The binder covers a largely helical patch on a YraN family protein from Paenibacillus, a surface where charged side chains lie close to nonpolar ones, with strand and loop residues at its edge. The binder is a nanobody, and both chains are numbered sequentially, without antibody numbering conventions.

Target sequence: MTKSRKAAGTEGERLAQEHLALYGYEILDVNWRCKAGELDIVAKKDGTLIFVEVRARTASSMHAFGAPQESVDYRKRMKLRRLAEIYLLQTGRSGVPVRFDVIAVTLASIGGASDIRHIQNAL

Starting nanobody: EVQLVESGGGLVQAGESLRLSCAASGSISGARLLGWYRQPPGKQREGVAAILSNDLLSYAESVKGRFAISKANAKNTVYLQMNSLRPEDTAVYYCKVWLGKDTYWGQGTQVTVSS

Structure prediction before any mutation:
Amino acid sequence: MTKSRKAAGTEGERLAQEHLALYGYEILDVNWRCKAGELDIVAKKDGTLIFVEVRARTASSMHAFGAPQESVDYRKRMKLRRLAEIYLLQTGRSGVPVRFDVIAVTLASIGGASDIRHIQNAL
Amino acid sequence: EVQLVESGGGLVQAGESLRLSCAASGSISGARLLGWYRQPPGKQREGVAAILSNDLLSYAESVKGRFAISKANAKNTVYLQMNSLRPEDTAVYYCKVWLGKDTYWGQGTQVTVSS
């Protein structure tokens, strides 16, 4: 992967974490992995665990507008639910309320402002 | 442990300006979030402005174009320049520093804007 693509993904995740901190979320884990896959951010607010999927792209990435296939969204949703169950079990948090969010980050060109959209209950 | 002390609050007329300062007892150069929050009378504390990592700025919609957040790393100080103040800006203003794990808050400074 190119240096600019890797840097953009890392920047998007960093901005998503800072957005969550800005709005009072406690970040419990980042890039948590298990055999079944990985979770981008696990956060907590008001007694609820929030599993956050981060999606980052540059403002110039016009081709990212392609419509996602419904099967892709369904498969990702099921995978995230399975990963969340594993997380709850491994961390001893079974029975804790959960929520799934998406943070979409559009990275500005040099000198511009980045845009962050936080979509709660997105799955 | 970082201690934060806000100053620069006071009573002003609508349309006037104030500059708030937040002095930190330790280095702020590695902070992932430097922010100003406010609590209006009888309301929950809300975000006003923040400096994120890489010096990216975030502003509440209600203050865009009127407020400016800045920092001086050498002085371990965060500033909030508040221009064109309105009565609805009346609140206790708090400074926040988040280092990635630990969060620090100041005790607050009162800003009152009379009509």
């Amino acid at each position: 992967m190119t240096k600019s693509r890797k840097a953009a993904g890392t920047e998007g995740e960093r901005l998503a974490q800072e957005h969550l901190a800005l709005y009072g979320y406690e970040i419990l884990d980042v890039n948590w992995r298990c055999k079944a896959g990985e979770l981008d951010i696990v956060a907590k607010k008001d007694g609820t665990l929030i599993f956050v999927e981060v999606r980052a792209r540059t403002a110039s990435s016009m081709h990212a507008f392609g419509a996602p296939q419904e099967s892709v969204d369904y498969r990702k949703r099921m995978k995230l639910r399975r990963l969340a169950e594993i997380y709850l079990l491994q961390t001893g948090r079974s029975g804790v309320p959960v929520r799934f969010d998406v943070i979409a980050v559009t990275l500005a060109s040099i000198g511009g402002a980045s845009d962050i959209r936080h979509i709660q209950n997105a799955l | 442990e970082v201690q934060l002390v806000e100053s620069g609050g006071g009573l002003v007329q609508a349309g006037e300006s104030l500059r708030l300062s937040c002095a930190a007892s330790g280095s702020i150069s590695g902070a992932r979030l430097l922010g100003w929050y406010r609590q209006p009378p009888g309301k929950q504390r809300e975000g006003v402005a923040a400096i994120l990592s890489n010096d990216l700025l975030s502003y509440a919609e209600s203050v865009k174009g009127r407020f400016a957040i800045s920092k001086a790393n050498a002085k371990n100080t965060v500033y909030l320049q508040m221009n064109s103040l309105r009565p609805e800006d009346t609140a206790v203003y708090y400074c926040k520093v988040w280092l990635g794990k630990d969060t620090y808050w100041g005790q607050g400074t009162q800003v009152t804007v009379s009509s």

All structures and binding effects here are computed, and none is measured. Each design is made from the best design so far and compared with it, and its edits are carried forward only if it ranks higher. Edited residues always belong to the nanobody.

## Design 1: position 32

The first edit puts lysine in place of Arg32, a CDR1 residue that hydrogen-bonds to the target's Gln17 and forms a salt bridge with its Glu18. Carrying lysine, the binder is predicted to bind worse than the starting design. No reliable bound arrangement emerges. Lysine keeps the positive charge, so the site probably also needs arginine's reach or its flat guanidinium group, which donates hydrogen bonds in several directions.

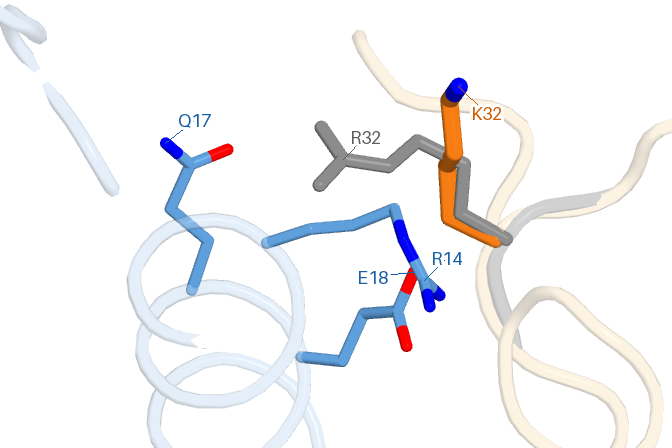
Lysine (orange) in place of Arg32 (gray), overlaid on the earlier pose beside target Arg14, Gln17 and Glu18 (blue). The close-ups each come from a single predicted structure, whose polar contacts are dashed; the discussion ignores those that don't recur across predictions.

## Design 2: positions 53 and 54

Arginine goes in place of both Ser53 and Asn54 in CDR2. The serine hydrogen-bonds to target Arg14 and Glu18, while the asparagine only grazes Glu11 and Arg14. The bottom line is poorer predicted binding. The nanobody cannot be placed with confidence. Long cationic side chains may crowd and repel the target's Arg14, though neither edit can be singled out here.

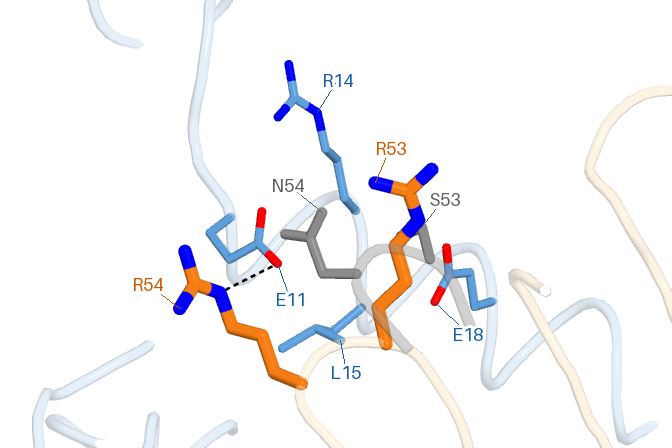
Arginines in place of Ser53 and Asn54, with target Glu11, Arg14, Leu15 and Glu18.

## Design 3: position 53

Glycine in place of Ser53 removes the side chain that reaches target Arg14 and Glu18. This yields a binder expected to grip less firmly than the best design so far. Its position on the target is uncertain. Glycine cannot crowd anything, so the likely cost is the missing hydroxyl, perhaps along with a looser loop.

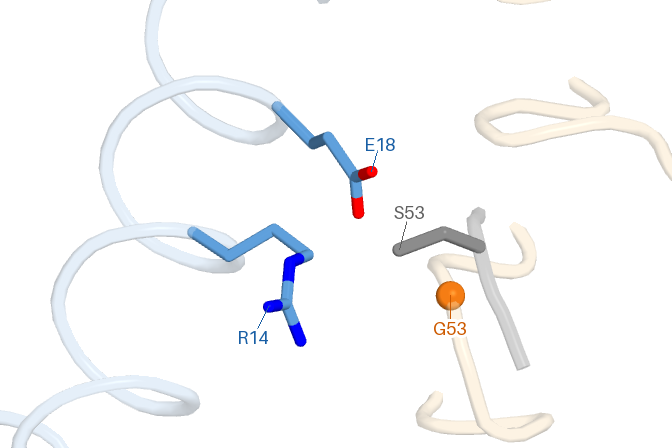
Glycine in place of Ser53, with target Arg14 and Glu18.

## Design 4: position 53

Arginine in place of Ser53 now appears alone, again replacing the hydrogen-bond partner of target Arg14 and Glu18. The mutant should, by prediction, bind less avidly than the best design so far. No dependable contacts can be read, but this edit evidently does harm without any change at position 54. Attraction to Glu18 may not repay the added bulk and charge beside Arg14.

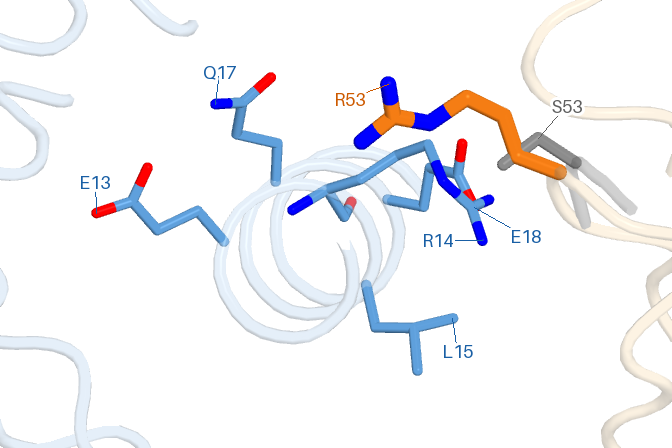
Arginine in place of Ser53, overlaid on the earlier pose near target Arg14, Gln17 and Glu18.

## Design 5: position 53

Tryptophan in place of Ser53 brings a large aromatic ring to the serine's spot by target Arg14 and Glu18. In summary, the edit is a predicted setback. The model finds no convincing complex. Since an uncharged residue also fares poorly, repulsion cannot be the whole story, and a small polar group seems to suit this spot.

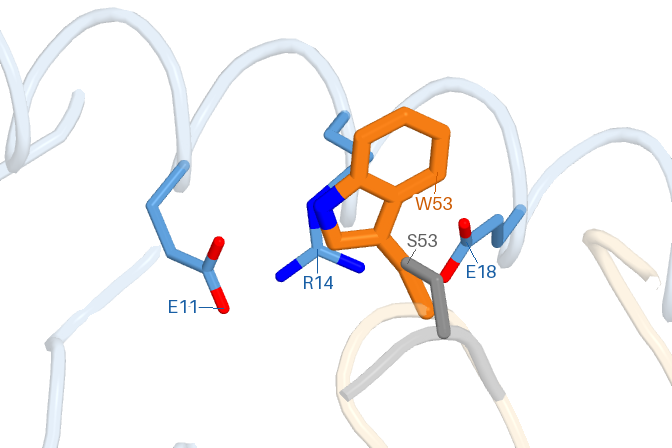
Tryptophan in place of Ser53, overlaid on the earlier pose with target Glu11, Arg14 and Glu18.

## Design 6: positions 32 and 53

This design has threonine in place of Arg32, which bonds to target Gln17 and Glu18, and lysine in place of Ser53, which bonds to Arg14 and Glu18. The pair weakens predicted binding. The docking is unresolved. Both edits disturb partners of Glu18, and moving the positive charge to CDR2 apparently does not compensate.

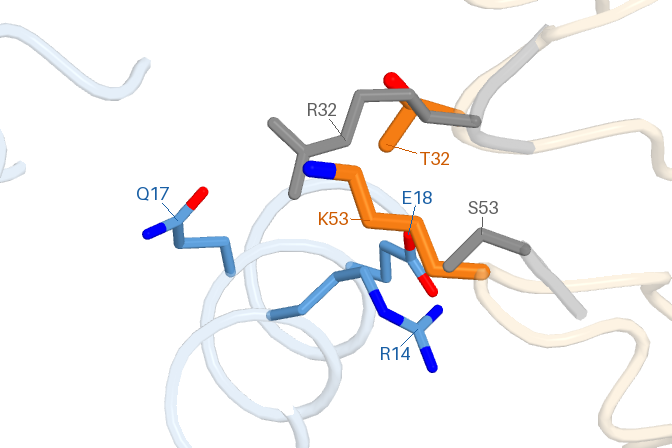
Threonine in place of Arg32 and lysine in place of Ser53, overlaid on the earlier pose with target Arg14, Gln17 and Glu18.

## Design 7: positions 54 and 59

The edits are leucine in place of Asn54 and phenylalanine in place of Tyr59, both in CDR2. The asparagine brushes target Glu11 and Arg14, and the tyrosine has no lasting contact. Carrying both, the binder is predicted to bind better, and it becomes the best design so far.

Leu54 only skims Glu11, and Phe59 still makes no consistent contact, although the nanobody's Arg32 now rests against target Arg14. Both edits remove polar groups and might subtly reseat the loop, but the contacts do not explain the gain or show which edit supplies it.

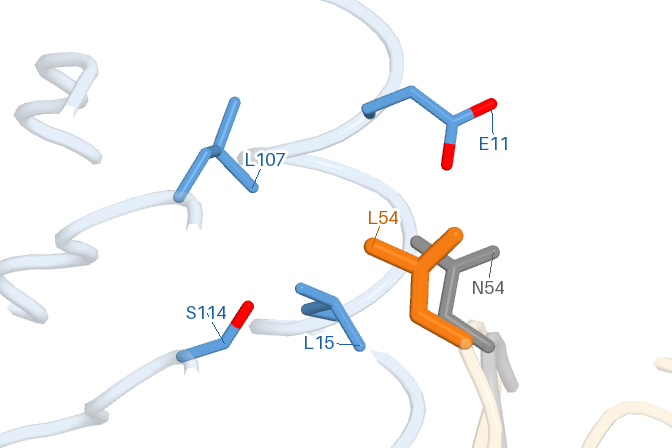
Leucine in place of Asn54, with the old binder overlaid on the new pose near target Glu11, Leu15, Leu107 and Ser114.

## Design 8: positions 32 and 98

Tyrosine goes in place of Arg32, and glutamate in place of Trp98 in CDR3. The arginine lies along target Arg14, Gln17 and Glu18, bonding to the backbone of Arg14 as well as to the other two. The tryptophan covers Gln17, Glu18, Ala21 and Ile27. The bottom line is much poorer predicted binding. No trustworthy pose remains. Losing the salt bridge, losing the ring and adding negative charge near Glu18 could all contribute.

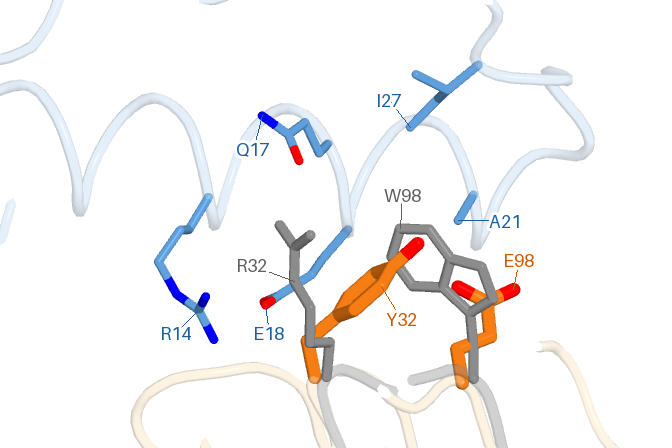
Tyrosine in place of Arg32 and glutamate in place of Trp98, overlaid on the earlier pose with target Arg14, Gln17, Glu18, Ala21 and Ile27.

## Design 9: position 32

Tryptophan in place of Arg32 changes only the residue spanning target Arg14, Gln17 and Glu18. It yields a binder expected to grip far less firmly than the best design so far. The complex is poorly defined. An indole offers a flat surface but no salt bridge, while lysine offered charge without flatness, which suggests that arginine serves by combining the two.

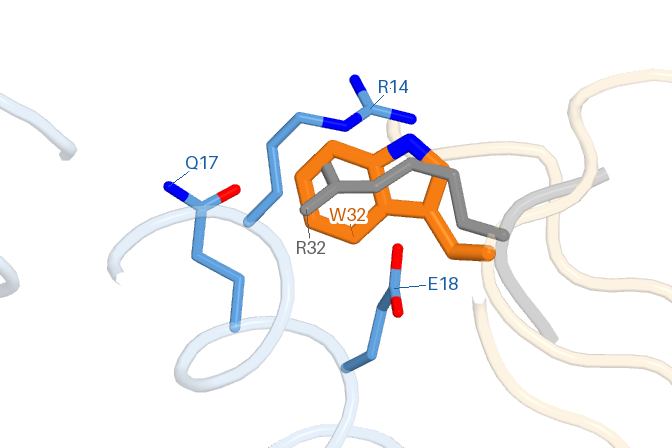
Tryptophan in place of Arg32, overlaid on the earlier pose with target Arg14, Gln17 and Glu18.

## Design 10: positions 32 and 54

Tyrosine in place of Arg32 is paired with glycine in place of Leu54. The arginine holds target Arg14, Gln17 and Glu18, whereas the leucine hardly reaches Glu11. This mutant is predicted to bind far less avidly. With no credible placement to inspect, the lost arginine is the natural suspect, but glycine's share is unknown.

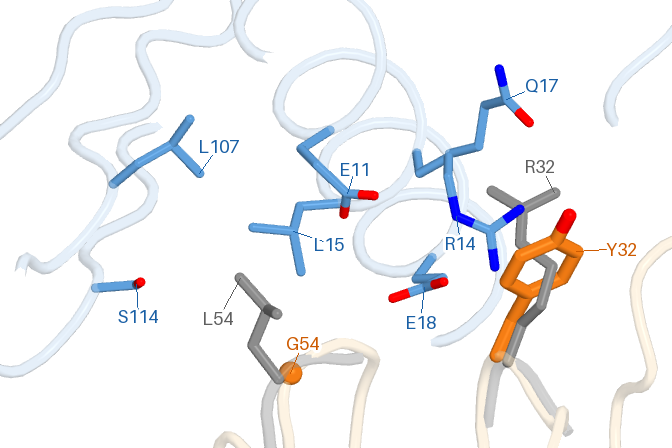
Tyrosine in place of Arg32 and glycine in place of Leu54, overlaid on the earlier pose near target Glu11, Arg14, Gln17 and Glu18.

## Design 11: position 53

Next comes proline in place of Ser53, which in the best design so far hydrogen-bonds to target Glu18 through both side chain and backbone. In summary, this is a large predicted setback. The binder has no well-defined seat. Proline lacks both a hydroxyl and a backbone NH, so it probably forfeits those bonds, and its ring may distort CDR2.

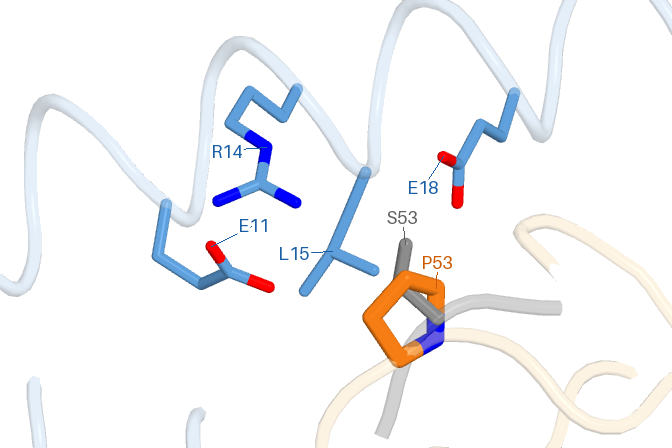
Proline in place of Ser53, with target Glu11, Arg14, Leu15 and Glu18.

## Design 12: positions 32 and 53

Valine in place of Arg32 and threonine in place of Ser53 alter the salt bridge and hydrogen bonds that converge on target Glu18. Together they sharply weaken predicted binding. The resulting pose is unreliable. Valine can supply neither arginine's charge nor its reach, which may suffice as an explanation and leaves open whether threonine alone could stand in for serine.

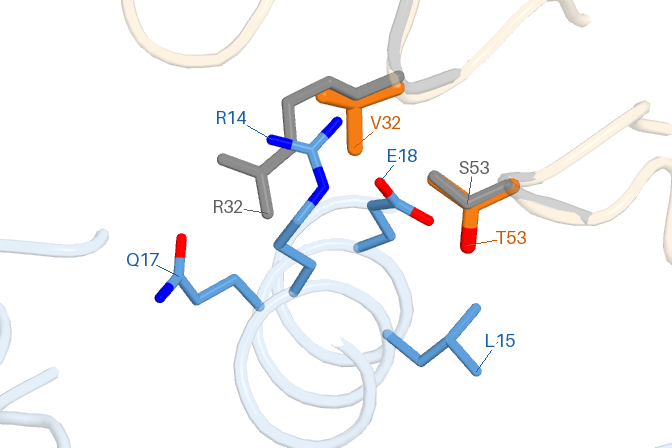
Valine in place of Arg32 and threonine in place of Ser53, overlaid on the earlier pose with target Arg14, Gln17 and Glu18.

## Design 13: position 98

Methionine in place of Trp98 keeps a hydrophobic residue over target Gln17, Glu18, Ala21 and Ile27. Carrying it, the binder is predicted to bind far worse than the best design so far. The model cannot settle on a complex. Alanine's small side chain leaves room on a helix for a broad ring to lie flat, and slender, flexible methionine probably fills that space poorly.

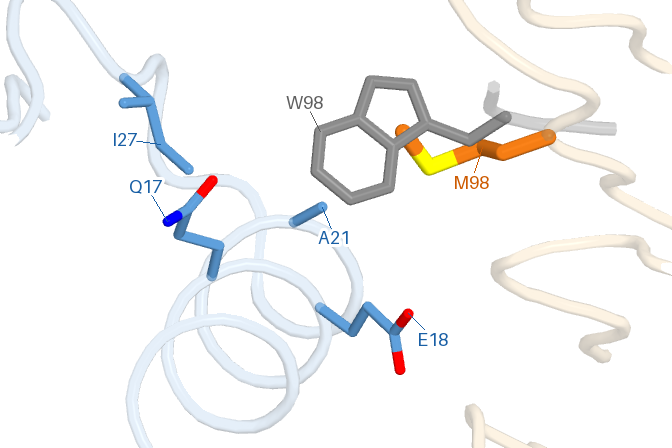
Methionine in place of Trp98, with target Gln17, Glu18, Ala21 and Ile27.

## Design 14: positions 50 and 53

This design has glutamate in place of Ala50, a CDR2 residue lightly touching target Leu22, and alanine in place of Ser53, the partner of Glu18. The bottom line is much poorer predicted binding. How the chains meet is unclear. A charge pressed against leucine and a deleted hydroxyl are both plausible causes, and they cannot be separated.

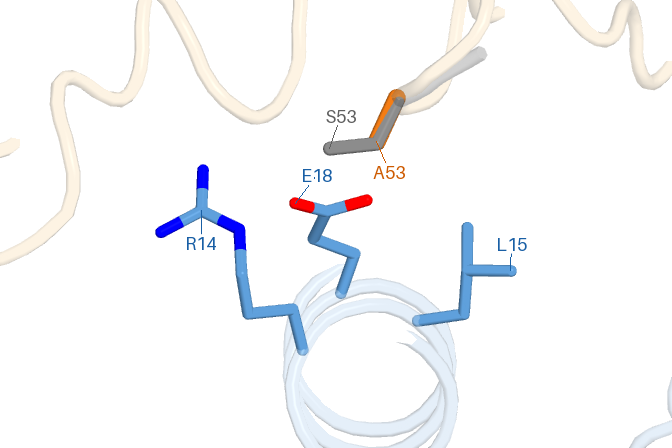
Alanine in place of Ser53, overlaid on the earlier pose with target Arg14, Leu15 and Glu18.

## Design 15: position 58

Asparagine goes in place of Ser58, a CDR2 residue in marginal contact with target Leu22 and Tyr23. The edit yields a binder expected to grip far more firmly, which becomes the best design so far. Asn58 packs against Leu22 and hydrogen-bonds to Tyr23. The slightly longer side chain apparently closes a gap that serine leaves, while staying polar enough to pair with the tyrosine.

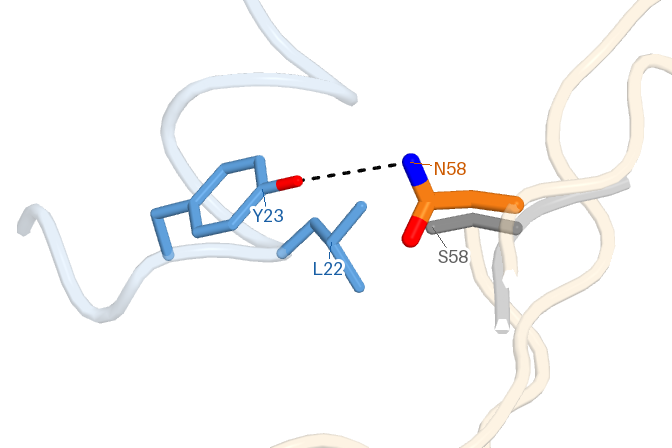
Asparagine in place of Ser58, with target Leu22 and Tyr23.

## Design 16: position 58

Aspartate in place of Asn58 adds negative charge, with little change in shape, against target Leu22 and Tyr23. The mutant should bind more avidly, by prediction, and is carried forward.

Asp58 hydrogen-bonds to both His19 and Tyr23 and nestles against Leu22 and Tyr23. A carboxylate is a strong acceptor for histidine and tyrosine donors, which likely explains the gain. The interface also shifts. The nanobody's Leu52 meets target His19, and its framework Tyr37 gains a bond to the Ala21 backbone and packing against Leu22. Meanwhile its Leu33 and Lys96 let go of Ala21, and Trp98 leaves Gln17.

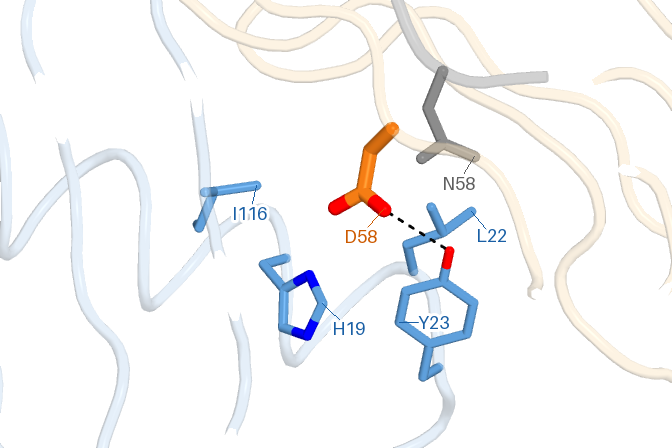
Aspartate in place of Asn58, with target His19, Leu22, Tyr23 and Ile116.

## Design 17: position 53

Arginine in place of Ser53 returns, now alongside Asp58, with the serine bonded to target Arg14 and Glu18. In summary, it is a large predicted setback. This time the contacts can be read: Arg53 forms salt bridges with Glu11 and Glu18, packs against Glu18 and keeps the backbone bond to it. However, it loses the hydrogen bond to Arg14 and brings a like charge close to that residue. New salt bridges seemingly do not make up for the serine's compact fit.

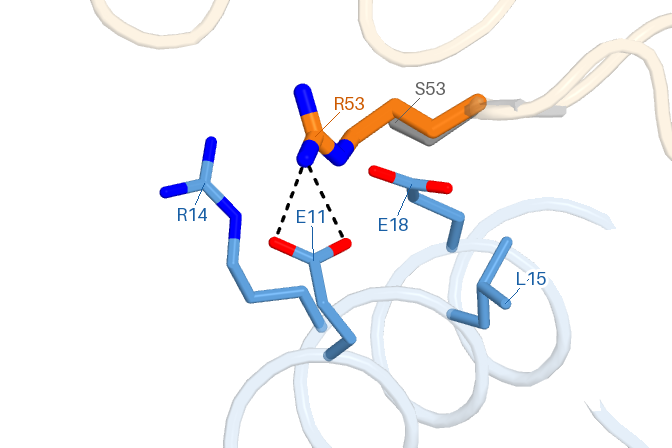
Arginine in place of Ser53, with target Glu11, Arg14, Leu15 and Glu18.

## Design 18: positions 32 and 54

Tyrosine goes in place of Arg32, which holds the target's Arg14 backbone and Glu18, and lysine in place of Leu54, which now lies against Glu11. These edits greatly weaken predicted binding. No firm pose results, so there is no evidence that lysine pairs with Glu11. The loss fits every other replacement of Arg32, though the lysine may contribute.

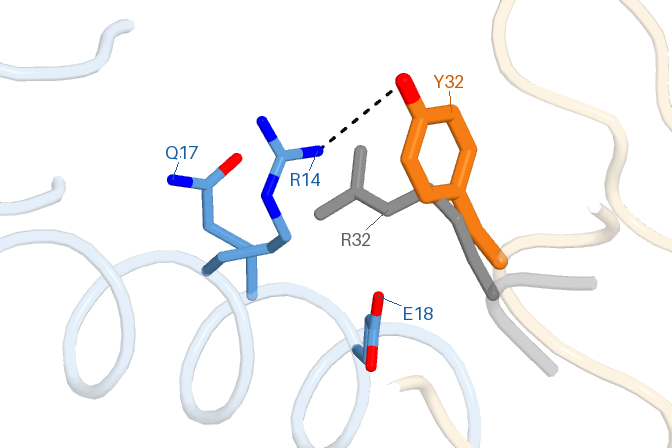
Tyrosine in place of Arg32, with target Arg14, Gln17 and Glu18.

## What the target wants

Design 16 is the best overall, with a confidently modelled interface and far better predicted binding than the start. It carries leucine in place of Asn54, aspartate in place of Ser58 and phenylalanine in place of Tyr59.

Final nanobody: EVQLVESGGGLVQAGESLRLSCAASGSISGARLLGWYRQPPGKQREGVAAILSLDLLDFAESVKGRFAISKANAKNTVYLQMNSLRPEDTAVYYCKVWLGKDTYWGQGTQVTVSS

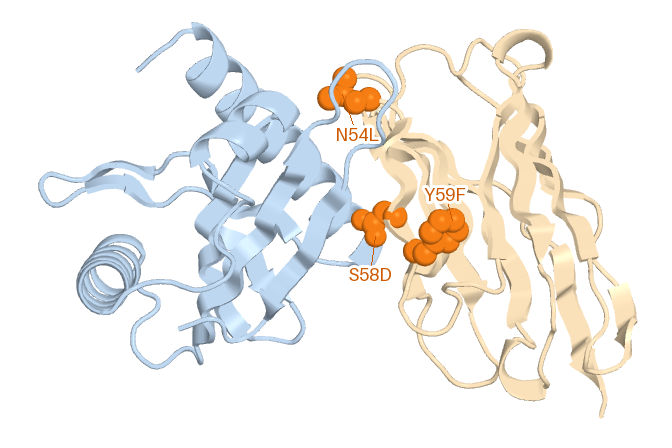
The final complex, with the target in pale blue, the nanobody in pale orange and side chains that differ from the start as orange spheres.

The predictions favor a binder that meets target Glu18 with arginine at position 32 and a small hydroxyl, serine, at position 53, both of which also engage Arg14. They favor tryptophan's broad ring at position 98, over Glu18 and Ala21. At position 58 they prefer a polar residue that reaches Tyr23, with aspartate, which also bonds to His19, the best of those tried.

Around these anchors, the binder's Leu33, Tyr37 and Ala50 enclose target Leu22, Leu56 covers Leu15 and Ser114 to Ile116, and the backbone at positions 59 and 60 bonds to Tyr23. These contacts are not tested individually, and Leu54 and Phe59 are supported only as a pair.

The predictions disfavor replacing Arg32, even with lysine, putting bulk, positive charge, glycine or proline at position 53, and trading Trp98 for a slimmer hydrophobic chain. The clearest computed gains come from keeping those anchors and building a glancing contact at their edge into a close, polar one.